The target was a bacterial superoxide dismutase.

Target sequence: MNKKETRKAQESKLDEALEESFPASDPPSVSVPAPAEPATAAKAPAFRHEYRVRHELRPKGLADIGEEQIAQHWTLYEGYVKNVNLLNEKLQALSGKGDFGPEFAELKRRVGFEYDGMILHERYFGVLKAGQRPLGDDAELTKLLKKSFGGFRNWLEEYKAMGAMRGVGWVILYYDPFERVLTNHWIGLHEDGHPAGFAPILVMDVWEHAYMIDGGVDGRAAYVEAFIKNVDWPQVERTLAESRRLAPSAGLHETRK

Starting minibinder sequence: GPTAAELGFRTRAVLALMQRAQTELQRLREDGDPSPAERERVRRLARRAARDIKALIEDYERSGHIMPAIPEPMLRFRERAEAALA

Structure prediction before any mutation:
């Protein structure tokens, strides 16, 4: 029995299927100008948030994660912020004209990718800080890791093993507000696999762009060790505390049972 | 010219192809001494990904549609794969 040959055959079939995926839509000719009047805001949504690059999150002086690696990675993050704002602006314009056709649908799908790209990079950079100490034995996070995984070492072993998984995405430690425990999840690309209602508290980027400058194609394992070395545990503690404070505390949780 | 929807489908296809090619490269590097045929298969995936992402970028630039944020290593994947398989 040869699972490698079967797996390779399945991957070859997937490759062929991907080659056959093409857009079916024709370009719309929807640029017909509306009359200049009325120029009122009646067509705009009531809410429109403009995101900013959060420069305060940029880490400096990390151990074993180089400044050039951070700089290139930061430039990508800036791109996600820019794109979320541009997409929201374009979607607002389409919505204001009542244009909910294929372009609106595609841009609506794409904003999820760009938004998660932005938010996950903020969570990633914001948990990195030079000169970190180990997580304390009495920390609330330590107690929850013991409850959820049997201890910090058990959790870390699983988390690092997930960081070594083949693929492109993220390894995220979540707070589950329904069972009040912690869980690890793999997220494909930026948007695939987030458990609904869970709060991300430790976000590790394992896209190649997180380590390629430092370590090349073989650099992921060393990068995962470097990530752990630079975790700002006080920040993770604050994020956990905020997540627990915002979680349902009574009534709603009880009626689920 | 291509529509936002057509470019969007092509973007998702290129990302999937890149994910596949990166996973295959990683597998070959981990599994010891891959055969010439296995090396060539990954080289073909890398060349196809490079061709498709180049064409995608050119069409986004020509169309004026909003280009997705593309990580620098994806733009250089063919070169990285050739170096890793040398």
């Amino acid at each position: 029995m040869n699972k490698k040959e079967t797996r390779k055959a399945q991957e070859s079939k997937l490759d062929e299927a991907l080659e056959e995926s093409f857009p079916a839509s024709d370009p719309p000719s929807v640029s017909v100008p509306a009359p200049a009047e009325p120029a009122t805001a009646a067509k705009a949504p009531a809410f429109r948030h403009e995101y900013r690059v959060r420069h305060e999150l940029r880490p400096k002086g990390l151990a074993d994660i180089g400044e050039e690696q951070i700089a290139q990675h930061w430039t990508l993050y800036e791109g996600y912020v820019k794109n979320v704002n541009l997409l929201n602006e374009k979607l607002q314009a389409l919505s204001g004209k009542g244009d909910f056709g294929p372009e609106f649908a595609e841009l609506k799908r794409r904003v999820g990718f760009e938004y998660d790209g932005m938010i996950l990079h903020e969570r990633y950079f914001g948990v990195l800080k030079a000169g970190q100490r180990p997580l304390g034995d009495d920390a609330e996070l330590t107690k929850l890791l013991k409850k959820s995984f049997g201890g910090f070492r058990n959790w870390l072993e699983e988390y690092k093993a997930m960081g070594a998984m083949r693929g492109v995405g993220w390894v995220i430690l979540y707070y589950d507000p329904f069972e009040r425990v912690l869980t690890n999840h793999w997220i494909g690309l930026h948007e695939d696999g987030h458990p609904a209602g869970f709060a991300p508290i430790l976000v590790m980027d394992v896209w190649e762009h997180a380590y390629m400058i430092d370590g090349g194609v073989d650099g992921r394992a060393a990068y995962v060790e470097a990530f752990i070395k630079n975790v700002d545990w006080p920040q993770v503690e604050r994020t956990l505390a905020e997540s627990r404070r915002l979680a349902p505390s009574a009534g709603l949780h009880e009626t689920r049972k | 010219g291509p529509t936002a929807a057509e470019l969007g489908f092509r973007t998702r296809a290129v990302l999937a192809l890149m994910q596949r090619a990166q996973t295959e490269l990683q597998r070959l590097r981990e599994d010891g001494d891959p055969s010439p045929a296995e090396r060539e298969r990954v080289r073909r995936l890398a060349r196809r990904a490079a061709r498709d992402i180049k064409a995608l970028i050119e069409d986004y630039e020509r169309s004026g549609h909003i280009m997705p944020a593309i990580p620098e290593p994806m733009l250089r994947f063919r070169e990285r794969a050739e170096a890793a398989l040398a």

All structures and binding outcomes described here were predicted by computation, and none was measured.

Round 1 tested F9H/L45A. Binder F9, in helix 1, only grazed target E106, and L45, in helix 2, had no lasting contact with the target. The pair was predicted to be neutral, so the starting design remained the parent sequence. Neither new residue engaged the target, which suggested that both positions lay outside the working interface.

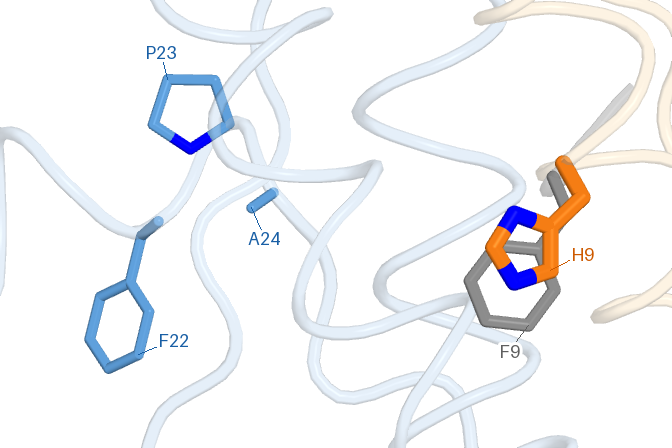
F9H is shown with target F22, P23 and A24, with the old side chain gray, the new one orange and target residues blue, as in every close-up. These views use one predicted model apiece and draw its polar contacts as dashes; the text follows the consensus of the predictions, so the two can differ.

Round 2 reversed a charge in helix 1 with E30R, where the glutamate had formed a salt bridge with target R166. This was predicted to weaken binding and was discarded. R30 found no steady partner, and the binder shifted. Replacing an attraction with a positive charge near another arginine was the likely cost.

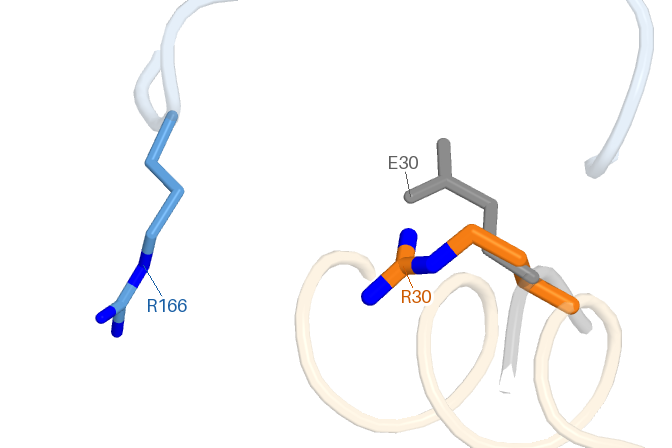
E30R is shown with target R166.

In round 3, Q19N shortened a helix 1 side chain that rested against target V168 and L189. The result was a large predicted gain, and the variant became the parent sequence. N19 kept those contacts and added a hydrogen bond to the backbone of target V168. The binder also repositioned, bringing its M18 against target V168 and W207. Asparagine carries the same amide as glutamine on a shorter, less flexible arm, which probably placed it at the right distance from the target loop.

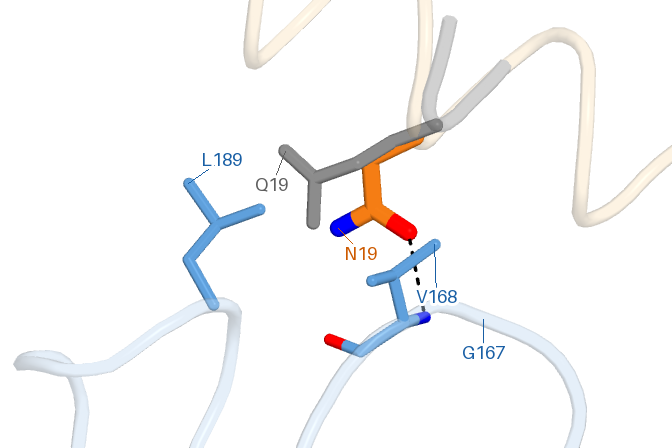
Q19N is shown with target G167, V168 and L189.

Round 4 combined A4L/P71S. Binder A4, near the start of helix 1, touched target E103, while P71, in helix 3, lay against target L76, W207 and H209. Together the mutations were predicted to be beneficial, and both entered the parent sequence. L4 reached target E103, E106 and L107, whereas S71 made no steady contact. The pose moved, and the binder's loop at I66 and M67 gained contacts with target K90 and R110. Leucine's extra nonpolar surface may have helped, but so may the removal of a rigid proline, and neither mutation was tested alone.

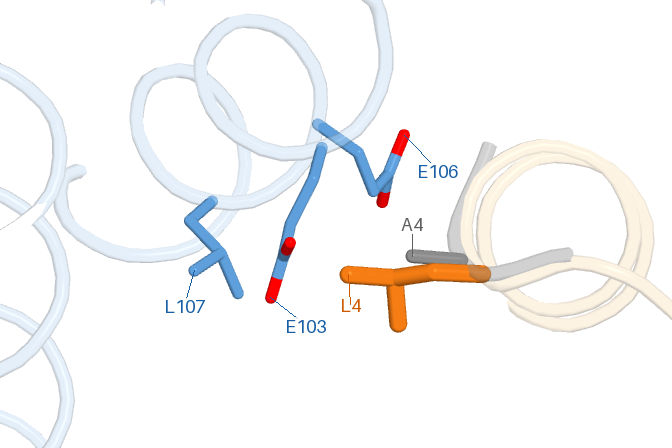
A4L is shown with target E103, E106 and L107.

Round 5 introduced A69I in helix 3. The alanine sat against target G79 and Y80, and its backbone hydrogen-bonded to target E114. The variant was predicted to bind far more weakly and was dropped. I69 retained these contacts and even reached target L76, although binder M67 lost its backbone hydrogen bond to target R110. A branched side chain was probably too bulky where the binder approached the target helix so closely.

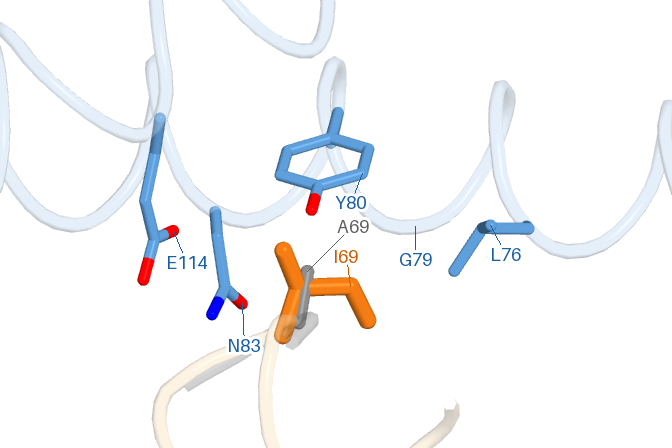
A69I is shown with target L76, G79, Y80, N83 and E114.

Round 6 paired R27F/P73A. Binder R27, in helix 1, leaned on target R166 despite their like charges, and P73, in helix 3, contacted target L76. A predicted loss followed, leaving the parent sequence unchanged. F27 still met target R166, now without the repulsion, but A73 left target L76 and merely brushed H209. Losing the proline's packing may have outweighed any electrostatic relief, though the two effects could not be separated.

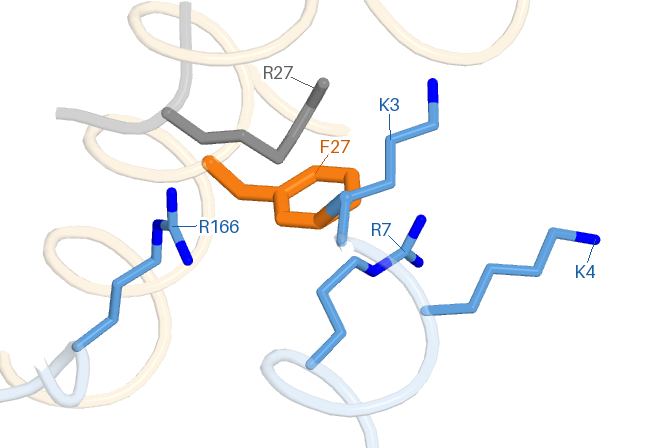
R27F is shown with target K3, K4, R7 and R166.

Round 7 tried A69P, again replacing the alanine that faced target G79 and Y80 and bonded through its backbone to E114. It was predicted to be strongly deleterious and was rejected. P69 touched target G79, Y80 and N83, but the hydrogen bond disappeared, as would be expected of a residue with no backbone NH. Since isoleucine had kept that bond and also fared badly, limited room seemed the better shared explanation.

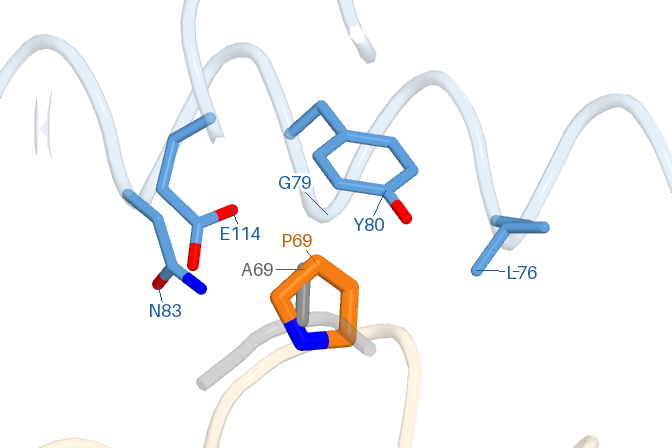
A69P is shown with target L76, G79, Y80, N83 and E114.

The mutations in round 8 were E30I/I70F. Binder E30 paired with target R166, and I70, in helix 3, nestled against target F113 and W207. Binding was predicted to weaken sharply, and neither was kept. I30 could form no salt bridge and hardly reached target R166, while F70 contacted target Y80 and F113 but no longer W207. The missing charge echoed round 2, and a rigid ring may also have fitted poorly among the target's aromatics.

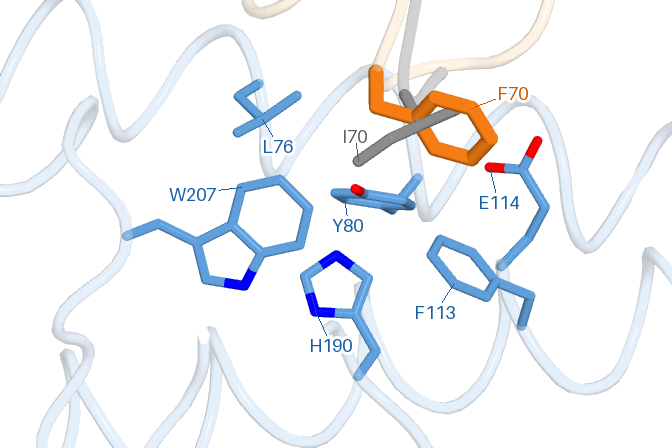
I70F is shown with target L76, Y80, F113, E114, H190 and W207.

Round 9 made M67V in the loop before helix 3, where the methionine's backbone hydrogen-bonded to target N83 and R110. Predicted binding stayed about the same, and the parent sequence stood. V67 made the same bonds. Because this position worked through its main chain, the side chain apparently mattered little.

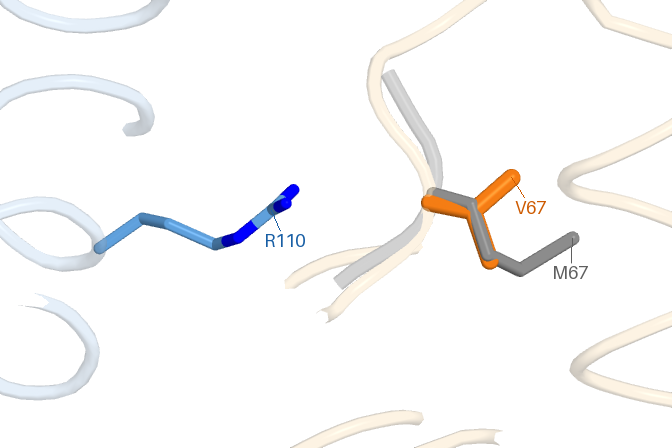
M67V is shown with target R110.

In round 10, E72Q removed the charge from a helix 3 residue that had no steady target contact. The mutation was predicted to be neutral and was not adopted. Binder Q72 came to rest on target L76, but the pose shifted, costing the binder's loop its I66 contact with target K90 and its M67 hydrogen bond to target R110. These changes may have offset one another.

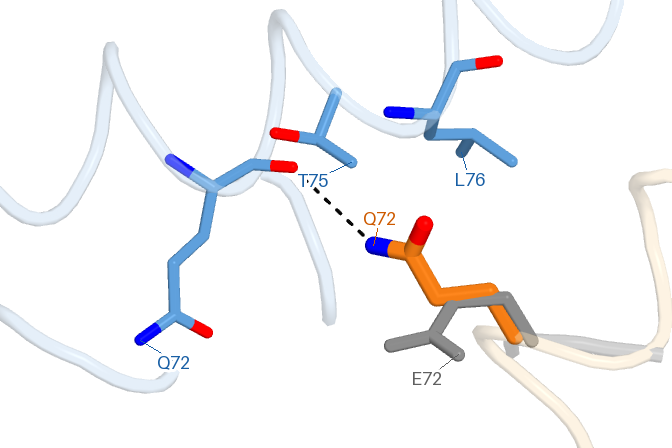
Binder E72Q is shown with target Q72, T75 and L76.

Round 11 placed an acid in the same loop with P68D, replacing a proline that lay against target R110. This brought a large predicted loss and was discarded. The variant could not be placed reliably on the target, so its contacts were unknown. Aspartate might seem a natural partner for arginine, but the proline may have been holding the loop in shape for its neighbors' backbone hydrogen bonds.

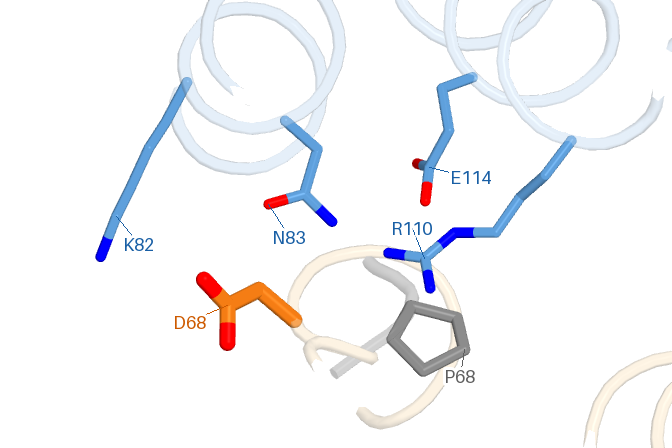
P68D is shown with target K82, N83, R110 and E114, with the variant laid onto the earlier design's pose.

Round 12 tested A5L/E72Q. Binder A5, in helix 1, only skimmed target E106, and E72 had no steady partner. The combination made no clear difference to predicted binding, so the parent sequence was retained. L5 remained just as peripheral. In a shifted pose, binder Q72 touched target L76 and hydrogen-bonded to the backbone of the target's own Q72, while binder Q22 and Q26 bonded to target E208. New hydrogen bonds at an exposed edge may do little more than replace bonds to water.

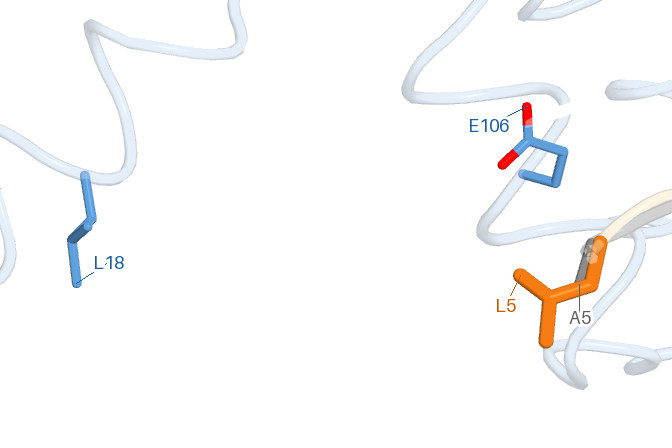
A5L is shown with target L18 and E106.

Round 13 examined R80M in helix 3, where the arginine formed a salt bridge with target E208 and rested on M212. The variant was predicted to bind about as tightly as the parent sequence and was set aside. M80 lay against target M212 and V217, and binder Q22 and Q26 hydrogen-bonded to target E208. The salt bridge therefore appeared replaceable, perhaps because nonpolar packing and these polar contacts compensated.

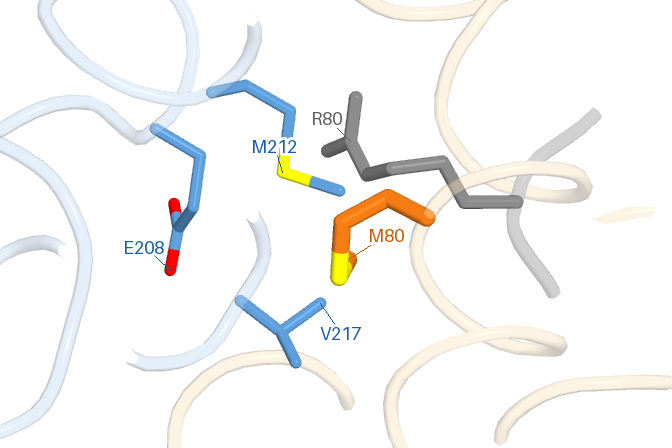
R80M is shown with target E208, M212 and V217.

Round 14 changed helix 1 with R12N/Q22H. Binder R12 formed a salt bridge with target E106, and Q22 touched target V168 and E208. The pair was predicted to be deleterious and was not carried forward. H22 kept its contacts, reached target G167 and hydrogen-bonded to E208, but N12 lost touch with the target. The broken salt bridge was a plausible cause, although the histidine could have contributed.

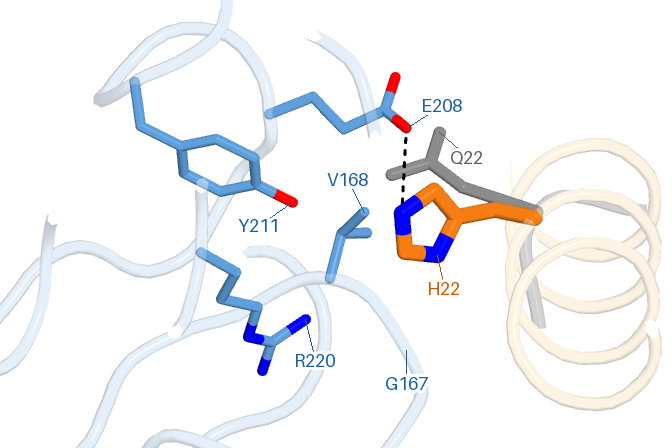
Q22H is shown with target G167, V168, E208, Y211 and R220.

Round 15 brought together R12T/A69R, altering both the binder's partner for target E106 and the alanine set against target G79 and Y80. Much weaker binding was predicted, and the parent sequence stayed in place. No dependable pose emerged. Threonine could not supply the salt bridge, and arginine was far larger than the alanine it replaced, so either mutation could have been responsible.

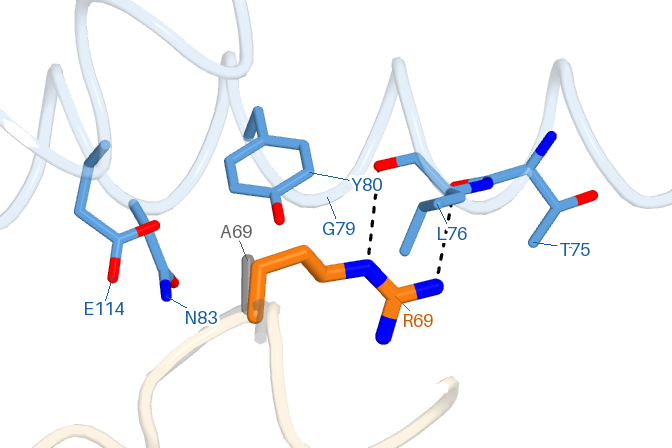
A69R is shown with target T75, L76, G79, Y80, N83 and E114.

Round 16 returned to the loop with I66R. The isoleucine contacted target L86, K90 and R110, and its backbone hydrogen-bonded to R110. The predicted loss was large, and the mutation was rejected. The binder shifted, and R66 kept target L86 and bonded to N83, but gave up K90 and R110 and sat near the positive charge of K82. This patch probably suited a nonpolar residue, which could lie along the aliphatic stems of the basic side chains without repelling them.

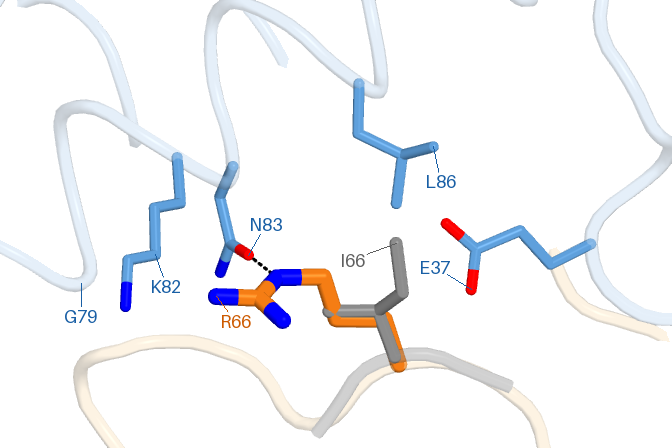
I66R is shown with target E37, G79, K82, N83 and L86, with the old binder laid onto the new pose.

Round 17 tested L4S/Y60L. Binder L4 lay across target E103, E106 and L107, while Y60, in helix 2, made only a glancing contact with target R110. The pair was predicted to weaken binding greatly and was dropped. The model gave no trustworthy placement for this variant. Serine would have removed the leucine's nonpolar packing, in keeping with round 4, but losing the tyrosine might also have disturbed the binder's own fold.

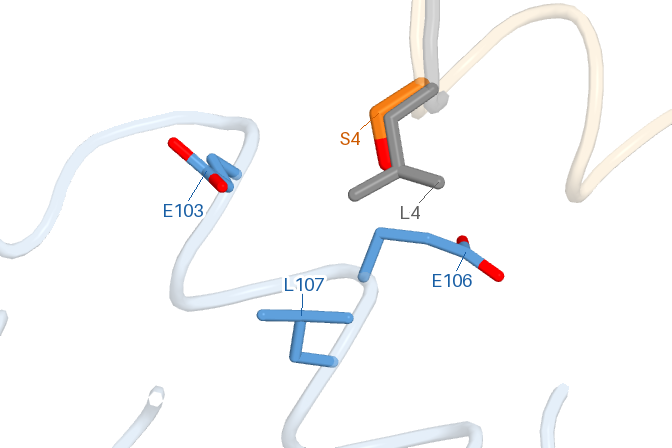
L4S is shown with target E103, E106 and L107, with the variant laid onto the earlier design's pose.

The best design was therefore the parent sequence from round 4, carrying A4L/Q19N/P71S. It had a confidently modelled interface and was predicted to bind far more tightly than the starting design.

Final sequence: GPTLAELGFRTRAVLALMNRAQTELQRLREDGDPSPAERERVRRLARRAARDIKALIEDYERSGHIMPAISEPMLRFRERAEAALA

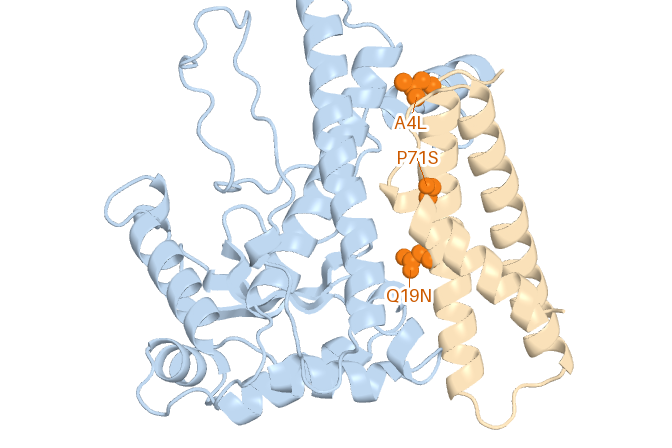
The whole final complex is shown with the target pale blue, the binder pale orange and the side chains that differ from the start as orange spheres.

Along binder helix 1, the predictions favored a short amide at position 19, able to hydrogen-bond to the backbone of target V168, and an acid at position 30 facing target R166. They also supported leucine at position 4 against target E103, E106 and L107, and arginine at position 12 opposite target E106, although those positions were only changed alongside others.

In the binder's loop and helix 3, the predictions favored a nonpolar residue at 66, proline at 68 and a residue as small as alanine at 69, with the backbone free to bond to target N83, R110 and E114. Paired mutations gave weaker support for keeping I70 against target F113 and W207, and P73 against target L76. Binder positions 5, 9, 45, 67, 72 and 80 tolerated the substitutions tried. The changes to avoid were positive charge at 30 or 66, an acid replacing the proline at 68, and added bulk at 69. Overall, the predictions rewarded side chains of the right length and charge more consistently than they rewarded extra contacts.